# Shaping a minibinder against a bacterial dirigent protein

The surface this binder covers is made mostly of loops, with a few strand residues among them. It belongs to a dirigent protein from Betaproteobacteria, and it mixes charged side chains, small hydrophobic patches and backbone groups available for hydrogen bonding. The binder, 92 residues long, meets it mainly with two helices.

The target sequence: MRFINLFTATLMTFFASQAIAESTIVVTHPAIPAPTFLDLGKTGQSIGDIRIWHFPAKADNGGDLMTDWIMTTTGIVENKKIEYRIMNAVFSFGDGTKDQITIQGIGQYSSLKEALDESAVTRRAITGGTGKFANSIGWVETMHLKDGSWKHTLYLK

The starting binder: MSIQLKIKAQGKILNKAFRALEGKVSSYQVPKSPESDRLLDQAYDLLELAGPYDKVIPGIVHEGQLPPEENEKLLAAMERVAKEIIELIARN

The two are predicted to dock like this:
């Protein structure tokens, strides 16, 4: 009956390769400060413009954190006041030296705004982490709430 | 100073005002309003027109610049919108 054992081992190998554990972290903060803006292109909106934020936030897991965001304009939709910005961010928990989650994604933005419209939702990849978040994988849903505050839901697998 | 150089210089002033207003509206230091929306929209359009003036060589009309007779109107509009932005920020 070696065929039954081989089939069972193959099926168990397939299931063992799946990551089934899920958890969430909800990060909230009030309205963001004005960014540090670097105008690296022509006068006005240009490809290569950089927006930088550094500000505190709170997590529902009881942790305080700092978050750092860099957005780079990589595309401009001519005549529509719409642009694409690649975002890189870090959530640095506790003292910020050990436990970090890293995030990357692209979004479509109004060229007249530093950030997402109210009620807009974006999704960005969790690209990794450090310390207790080592090997993190998943995504973040970012929501700009009507009261001006922000909610980031980290879906960790 | 040539009108083209004045447009280039005013572009820096208008861009700084545009960024300040955008940042203050997004951080709720200035309320979002029809006035703030209009000023951001107007500043954006004027800055797009001003971009070709970044590489001014005096006496040469570069590709993308307005016809010379339109430069005074562009400069005046840029000055007016920058002043309106600064005044909006100051009263909030």
């Amino acid at each position: 009956m070696r065929f039954i054992n081989l089939f069972t081992a193959t099926l168990m190998t397939f299931f063992a390769s799946q990551a089934i554990a899920e958890s969430t972290i909800v990060v909230t903060h009030p309205a963001i400060p004005a960014p540090t803006f670097l105008d690296l292109g022509k006068t006005g909106q240009s490809i290569g413009d950089i927006r930088i934020w550094h500000f505190p936030a709170k997590a529902d897991n009881g942790g305080d954190l700092m978050t750092d965001w860099i957005m780079t304009t990589t595309g401009i939709v001519e005549n529509k006041k719409i642009e694409y910005r690649i975002m890189n961010a870090v959530f640095s928990f506790g003292d910020g030296t050990k436990d970090q989650i890293t995030i990357q994604g692209i979004g479509q933005y109004s060229s007249l705004k530093e950030a997402l419209d109210e009620s807009a939702v974006t999704r960005r990849a969790i690209t990794g982490g450090t310390g207790k978040f080592a090997n993190s994988i998943g995504w973040v849903e970012t929501m700009h709430l009507k009261d001006g505050s922000w909610k980031h839901t980290l879906y960790l697998k | 100073m040539s009108i083209q150089l004045k447009i280039k210089a005013q572009g820096k002033i208008l861009n700084k005002a545009f960024r300040a207003l955008e940042g203050k509206v997004s951080s709720y230091q200035v309320p979002k309003s029809p006035e703030s929306d209009r000023l951001l929209d107007q500043a954006y359009d004027l800055l797009e027109l001003a971009g070709p003036y970044d590489k001014v060589i005096p006496g040469i009309v570069h590709e993308g610049q307005l016809p010379p007779e339109e430069n005074e109107k562009l400069l005046a509009a840029m000055e007016r919108v920058a002043k309106e932005i600064i005044e909006l920020i100051a009263r909030n």

All structures and binding effects described here are computed, with none measured in the laboratory. Each mutant is compared with its parent, the best design up to that point.

## 1. Position 23, tyrosine

What happens when we change G to Y at position 23, in the binder's first helix?

The substitution is predicted to be tolerated, with no clear gain. Glycine only grazes the target's A34 and E114, whereas tyrosine lies against target P33 and A34 and forms a hydrogen bond to the backbone of I32. There seems to be room for a ring here, but extra contacts need not make a better design. The parent keeps its glycine.

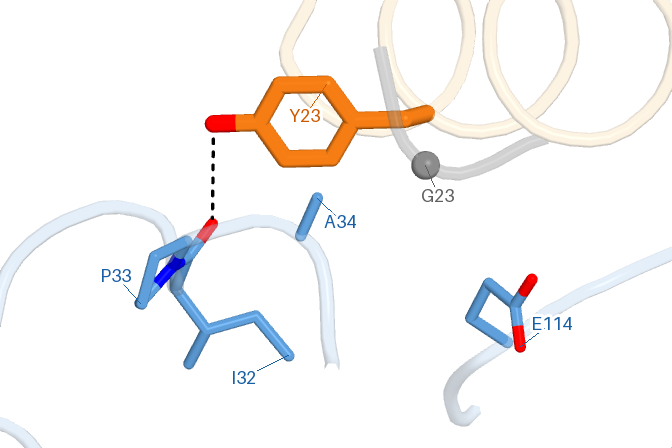
G to Y at position 23, with the old residue in gray, the new side chain in orange and target I32, P33, A34 and E114 in blue. Only one of the repeated predictions is pictured each time, with dashes for its possible hydrogen bonds; the discussion ignores those that don't recur across predictions.

## 2. Position 19, glutamate

How does a charge reversal in the same helix fare, R to E at position 19?

Predicted affinity falls sharply. The parent's arginine rests on target F37 and hydrogen bonds to target Q45, although it sits near the positive charge of target R51. Glutamate might seem a better neighbor for R51, yet the mutant has no reliably predicted binding position. Arginine's reach and hydrogen bonding probably outweigh any repulsion, and R19 stays.

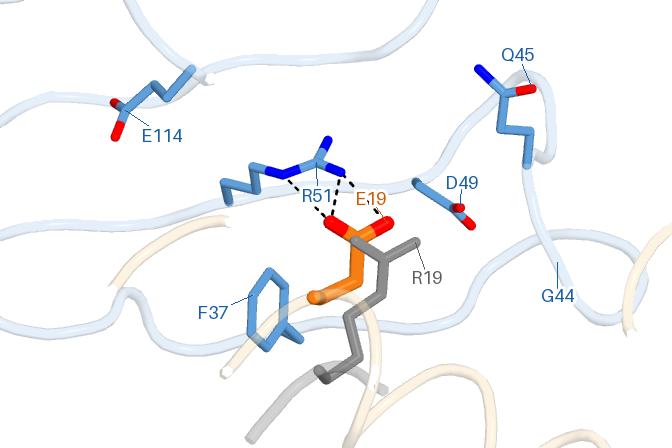
R to E at position 19, among target residues including F37, Q45, D49 and R51.

## 3. Position 45, glutamine

Moving to the second helix, what would you expect from D to Q at position 45?

This substitution is predicted to be severely damaging. Binder D45 forms a salt bridge with target K81, and glutamine, though polar, has no charge to offer the lysine. Losing that pairing is the likely cause, but the mutant's placement is too uncertain to confirm it. We keep aspartate.

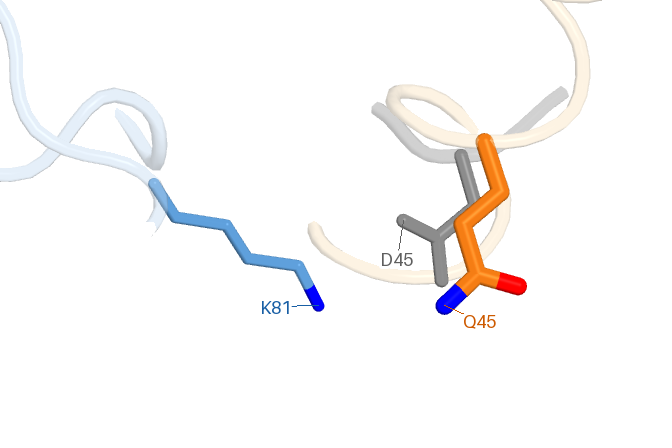
D to Q at position 45, beside target K81.

## 4. Position 45, tyrosine

And with an aromatic ring there, D to Y at position 45?

The modelled interface deteriorates badly, so the parent stands. A ring can sometimes lie favorably against a lysine, but no dependable complex emerges in which tyrosine replaces the salt bridge to target K81. Two quite different neutral residues have now done poorly, which suggests that the negative charge matters, perhaps together with aspartate's small size.

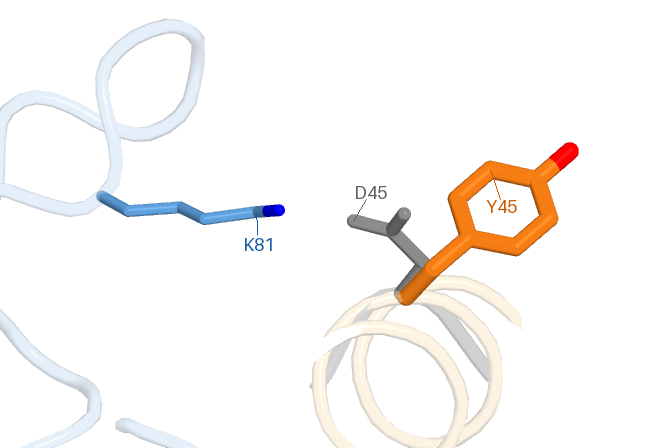
D to Y at position 45, with target K81.

## 5. Position 44, leucine

What follows from Y to L at position 44, next door in the second helix?

Predicted affinity falls. The binder's tyrosine spreads across target Q45, K81, S111 and L112. Leucine is hydrophobic too, but it is shorter and branched, and it may be unable to span the same patch. Its own contacts cannot be assigned with confidence, and Y44 is retained.

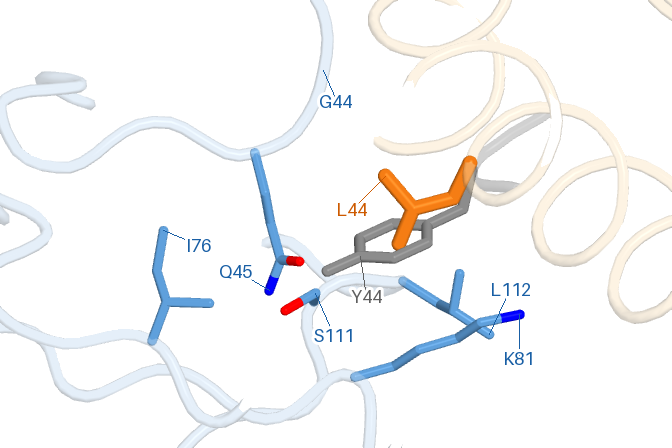
Y to L at position 44, with surrounding target residues including Q45, K81, S111 and L112.

## 6. Position 27, leucine

At the end of the first helix, what does S to L at position 27 do?

It is predicted to be highly damaging. The parent's serine sits against target P33, and proline can be a good partner for a hydrophobic side chain. Yet the mutant finds no convincing fit on the target. One plausible reading is that the helix approaches this loop too closely to accommodate leucine's bulk. Serine remains.

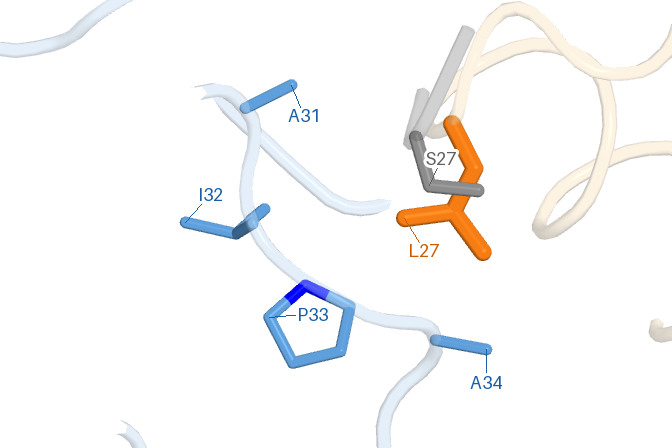
S to L at position 27, alongside target A31, I32, P33 and A34.

## 7. Position 44, aspartate

Suppose we put an acid into the second helix, Y to D at position 44: what then?

The modelled interface deteriorates, and the mutant is set aside. Aspartate could in principle attract target K81, but it gives up the ring that covers that lysine along with target Q45, S111 and L112. No trustworthy bound arrangement is predicted. Taken with the leucine result, this points to tyrosine's broad surface as the useful feature.

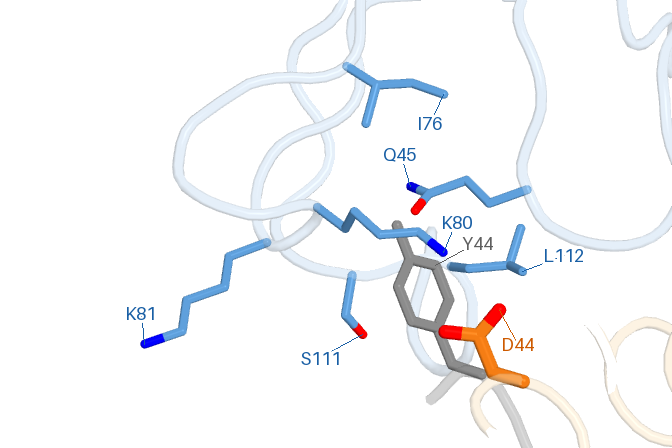
Y to D at position 44, near target residues including Q45, K80, K81 and L112.

## 8. Position 18, isoleucine

How about exchanging one hydrophobic residue for another in the first helix, F to I at position 18?

Predicted affinity falls steeply. Binder F18 presses against target L112, while with isoleucine the binder's position on the target becomes uncertain. Isoleucine branches close to the backbone and lacks a flat face, so shape and reach probably count here as well as hydrophobicity. The phenylalanine is kept.

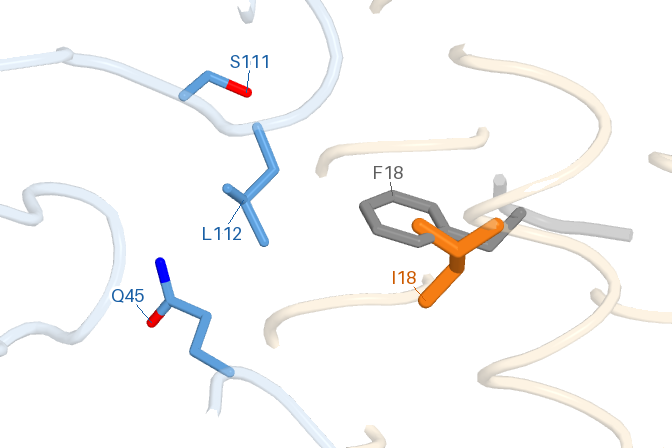
F to I at position 18, with target Q45, S111 and L112.

## 9. Position 11, glutamine

Earlier in that helix, what comes of G to Q at position 11?

Predicted affinity is essentially unchanged. Glycine hardly reaches target T43, whereas glutamine settles against it, as binder N15 now does too. Binder R19 gains a salt bridge to target D49, and binder Y28 a hydrogen bond to target H144. In exchange, binder E22 loses its hydrogen bond to the backbone of target E114, and binder D54 its packing against target K42. Gains and losses may simply cancel, and the substitution is not carried forward.

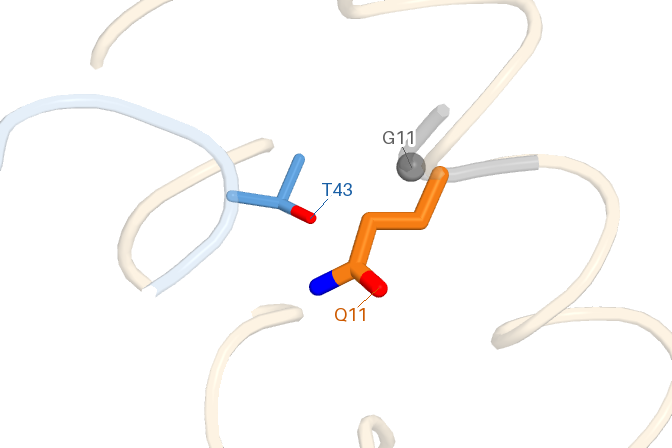
G to Q at position 11, next to target T43.

## 10. Position 41, tyrosine

What is your guess for D to Y at position 41, in the second helix?

The substitution is predicted to be damaging. Binder D41 lies against target K81 and, like binder D45, forms a salt bridge with it. Tyrosine removes that charge and adds bulk, and either could be responsible, since the mutant cannot be placed with any assurance. D41 stays.

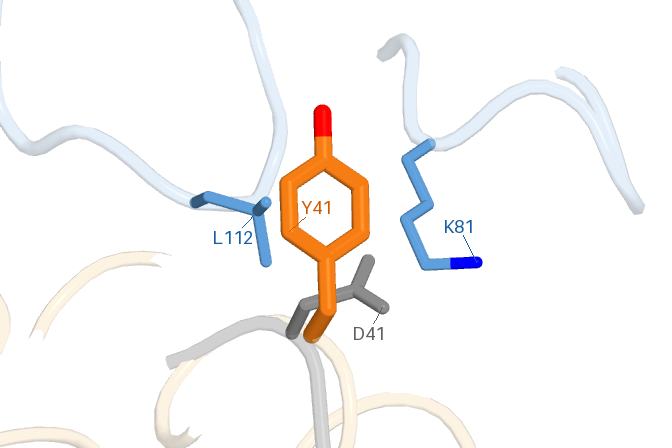
D to Y at position 41, with target K81 and L112.

## 11. Position 54, alanine

Farther along the second helix, what is the effect of D to A at position 54?

Here the modelled interface deteriorates greatly. The parent's aspartate nestles against target K42 and T43, hydrogen bonding to both the backbone and the side chain of T43. Alanine's methyl group can make neither bond, and no reliable complex is predicted. The aspartate appears to anchor this end of the helix, and we keep it.

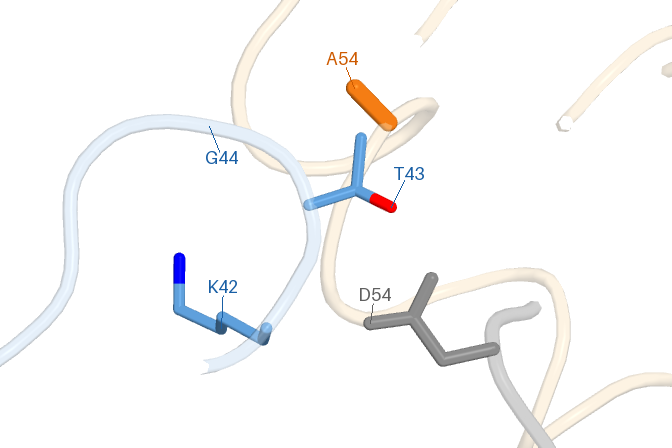
D to A at position 54, with the mutant overlaid on the parent's pose near target K42, T43 and G44.

## 12. Position 54, leucine

Does a larger side chain, D to L at position 54, give a different answer?

No, there is again a large fall in predicted affinity. Leucine roughly matches aspartate's branched shape and might pack against target K42 and T43, but its side chain cannot hydrogen bond. Although the mutant's binding geometry is unresolved, the result suggests that filling the space is not enough. The parent is unchanged.

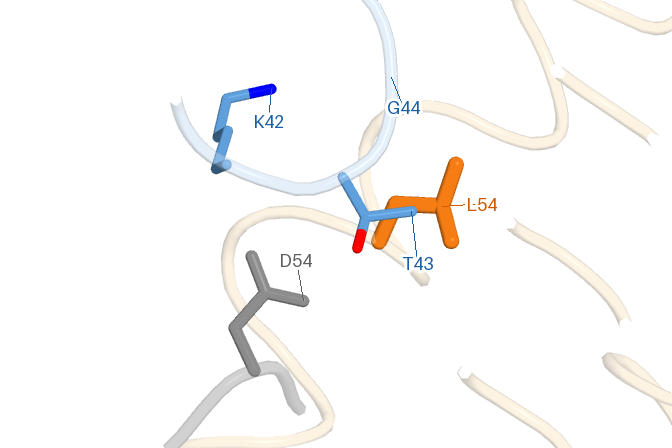
D to L at position 54, superimposed on the parent's pose beside target K42, T43 and G44.

## 13. Position 71, glutamine

Over in the third helix, what should we expect of N to Q at position 71?

This substitution is predicted to be advantageous, and the mutant becomes the new parent. Neither amide makes lasting contact with the target. Elsewhere, binder R19 gains a salt bridge to target D49 and binder Y28 a hydrogen bond to target H144, while binder E22 loses its bond to the backbone of target E114.

The same shifts accompany glutamine at position 11 without any benefit, so the contacts do not readily explain this gain. Glutamine generally suits helices better than asparagine does, which makes an indirect effect through the binder's fold one possibility.

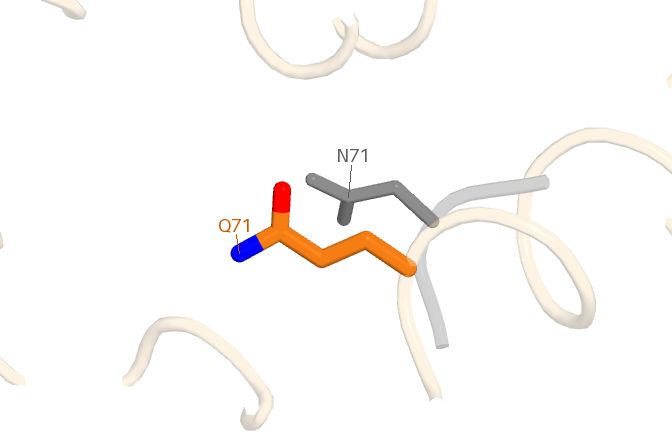
N to Q at position 71, with no target residue near enough to be drawn.

## 14. Position 54, glutamate

With Q71 in place, how does D to E at position 54 turn out?

Predicted affinity falls. In this parent, aspartate touches target T43 and hydrogen bonds to its backbone and side chain. Glutamate preserves all of that and adds packing against target K42, so the contacts alone do not account for the loss. Its longer, more flexible side chain may be costlier to hold in position. Aspartate is retained.

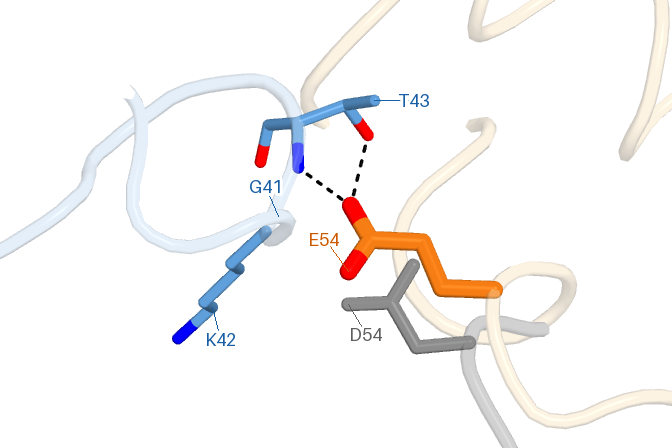
D to E at position 54, with target G41, K42 and T43.

## 15. Position 22, lysine

What does a charge reversal in the first helix, E to K at position 22, bring?

The modelled interface improves greatly, and the lysine is carried forward. The parent's glutamate lies along target L112, K113 and E114 and hydrogen bonds to the backbone of K113, but it puts a negative charge beside that of E114. Lysine keeps the packing and bonds to the backbone of target S111 instead.

Relief of the repulsion from E114 is a likely reason for the gain, perhaps helped by the new bond. Lysine does come near the positive target R51, but that cost appears to be outweighed.

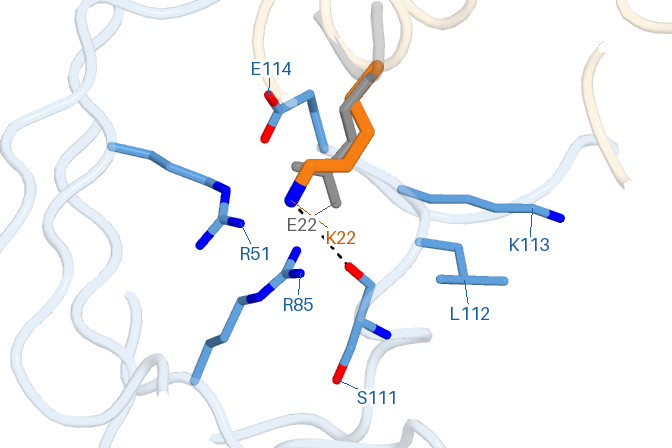
E to K at position 22, among target residues including R51, S111, L112, K113 and E114.

## What this target wants from a binder

The best design combines N to Q at position 71 with E to K at position 22. Its interface is confidently modelled, and its predicted binding is far better than that of the starting design.

Its sequence: MSIQLKIKAQGKILNKAFRALKGKVSSYQVPKSPESDRLLDQAYDLLELAGPYDKVIPGIVHEGQLPPEEQEKLLAAMERVAKEIIELIARN

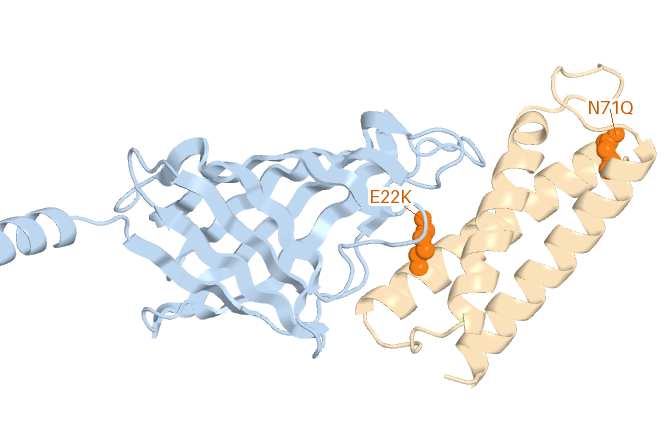
The whole final complex, with the target in pale blue, the binder in pale orange and the substituted side chains K22 and Q71 as orange spheres.

Along the binder's first helix, the predictions favor an aromatic ring at 18 against target L112, arginine at 19 over target F37, lysine at 22 beside target E114, and a small residue at 27 against target P33. Binder N15 hydrogen bonds to target D39, and binder Y28 to target E118 and H144, though no mutant tests their importance.

Along the second helix, they favor aspartates at 41 and 45 to pair with target K81, a broad tyrosine at 44 across target K81, S111 and L112, and a short acid at 54 to hydrogen bond with target T43. Away from the interface, glutamine is preferred to asparagine at 71.

The predictions argue against acids at 19 and 22, leucine's bulk at 27, smaller nonaromatic residues at 18 and 44, and replacing the aspartates at 41, 45 or 54, even with glutamate in the case of 54. The larger side chains tried at 11 and 23 add contacts without raising predicted affinity, so a close match of charge and shape appears to count for more on this surface than simply touching more of it.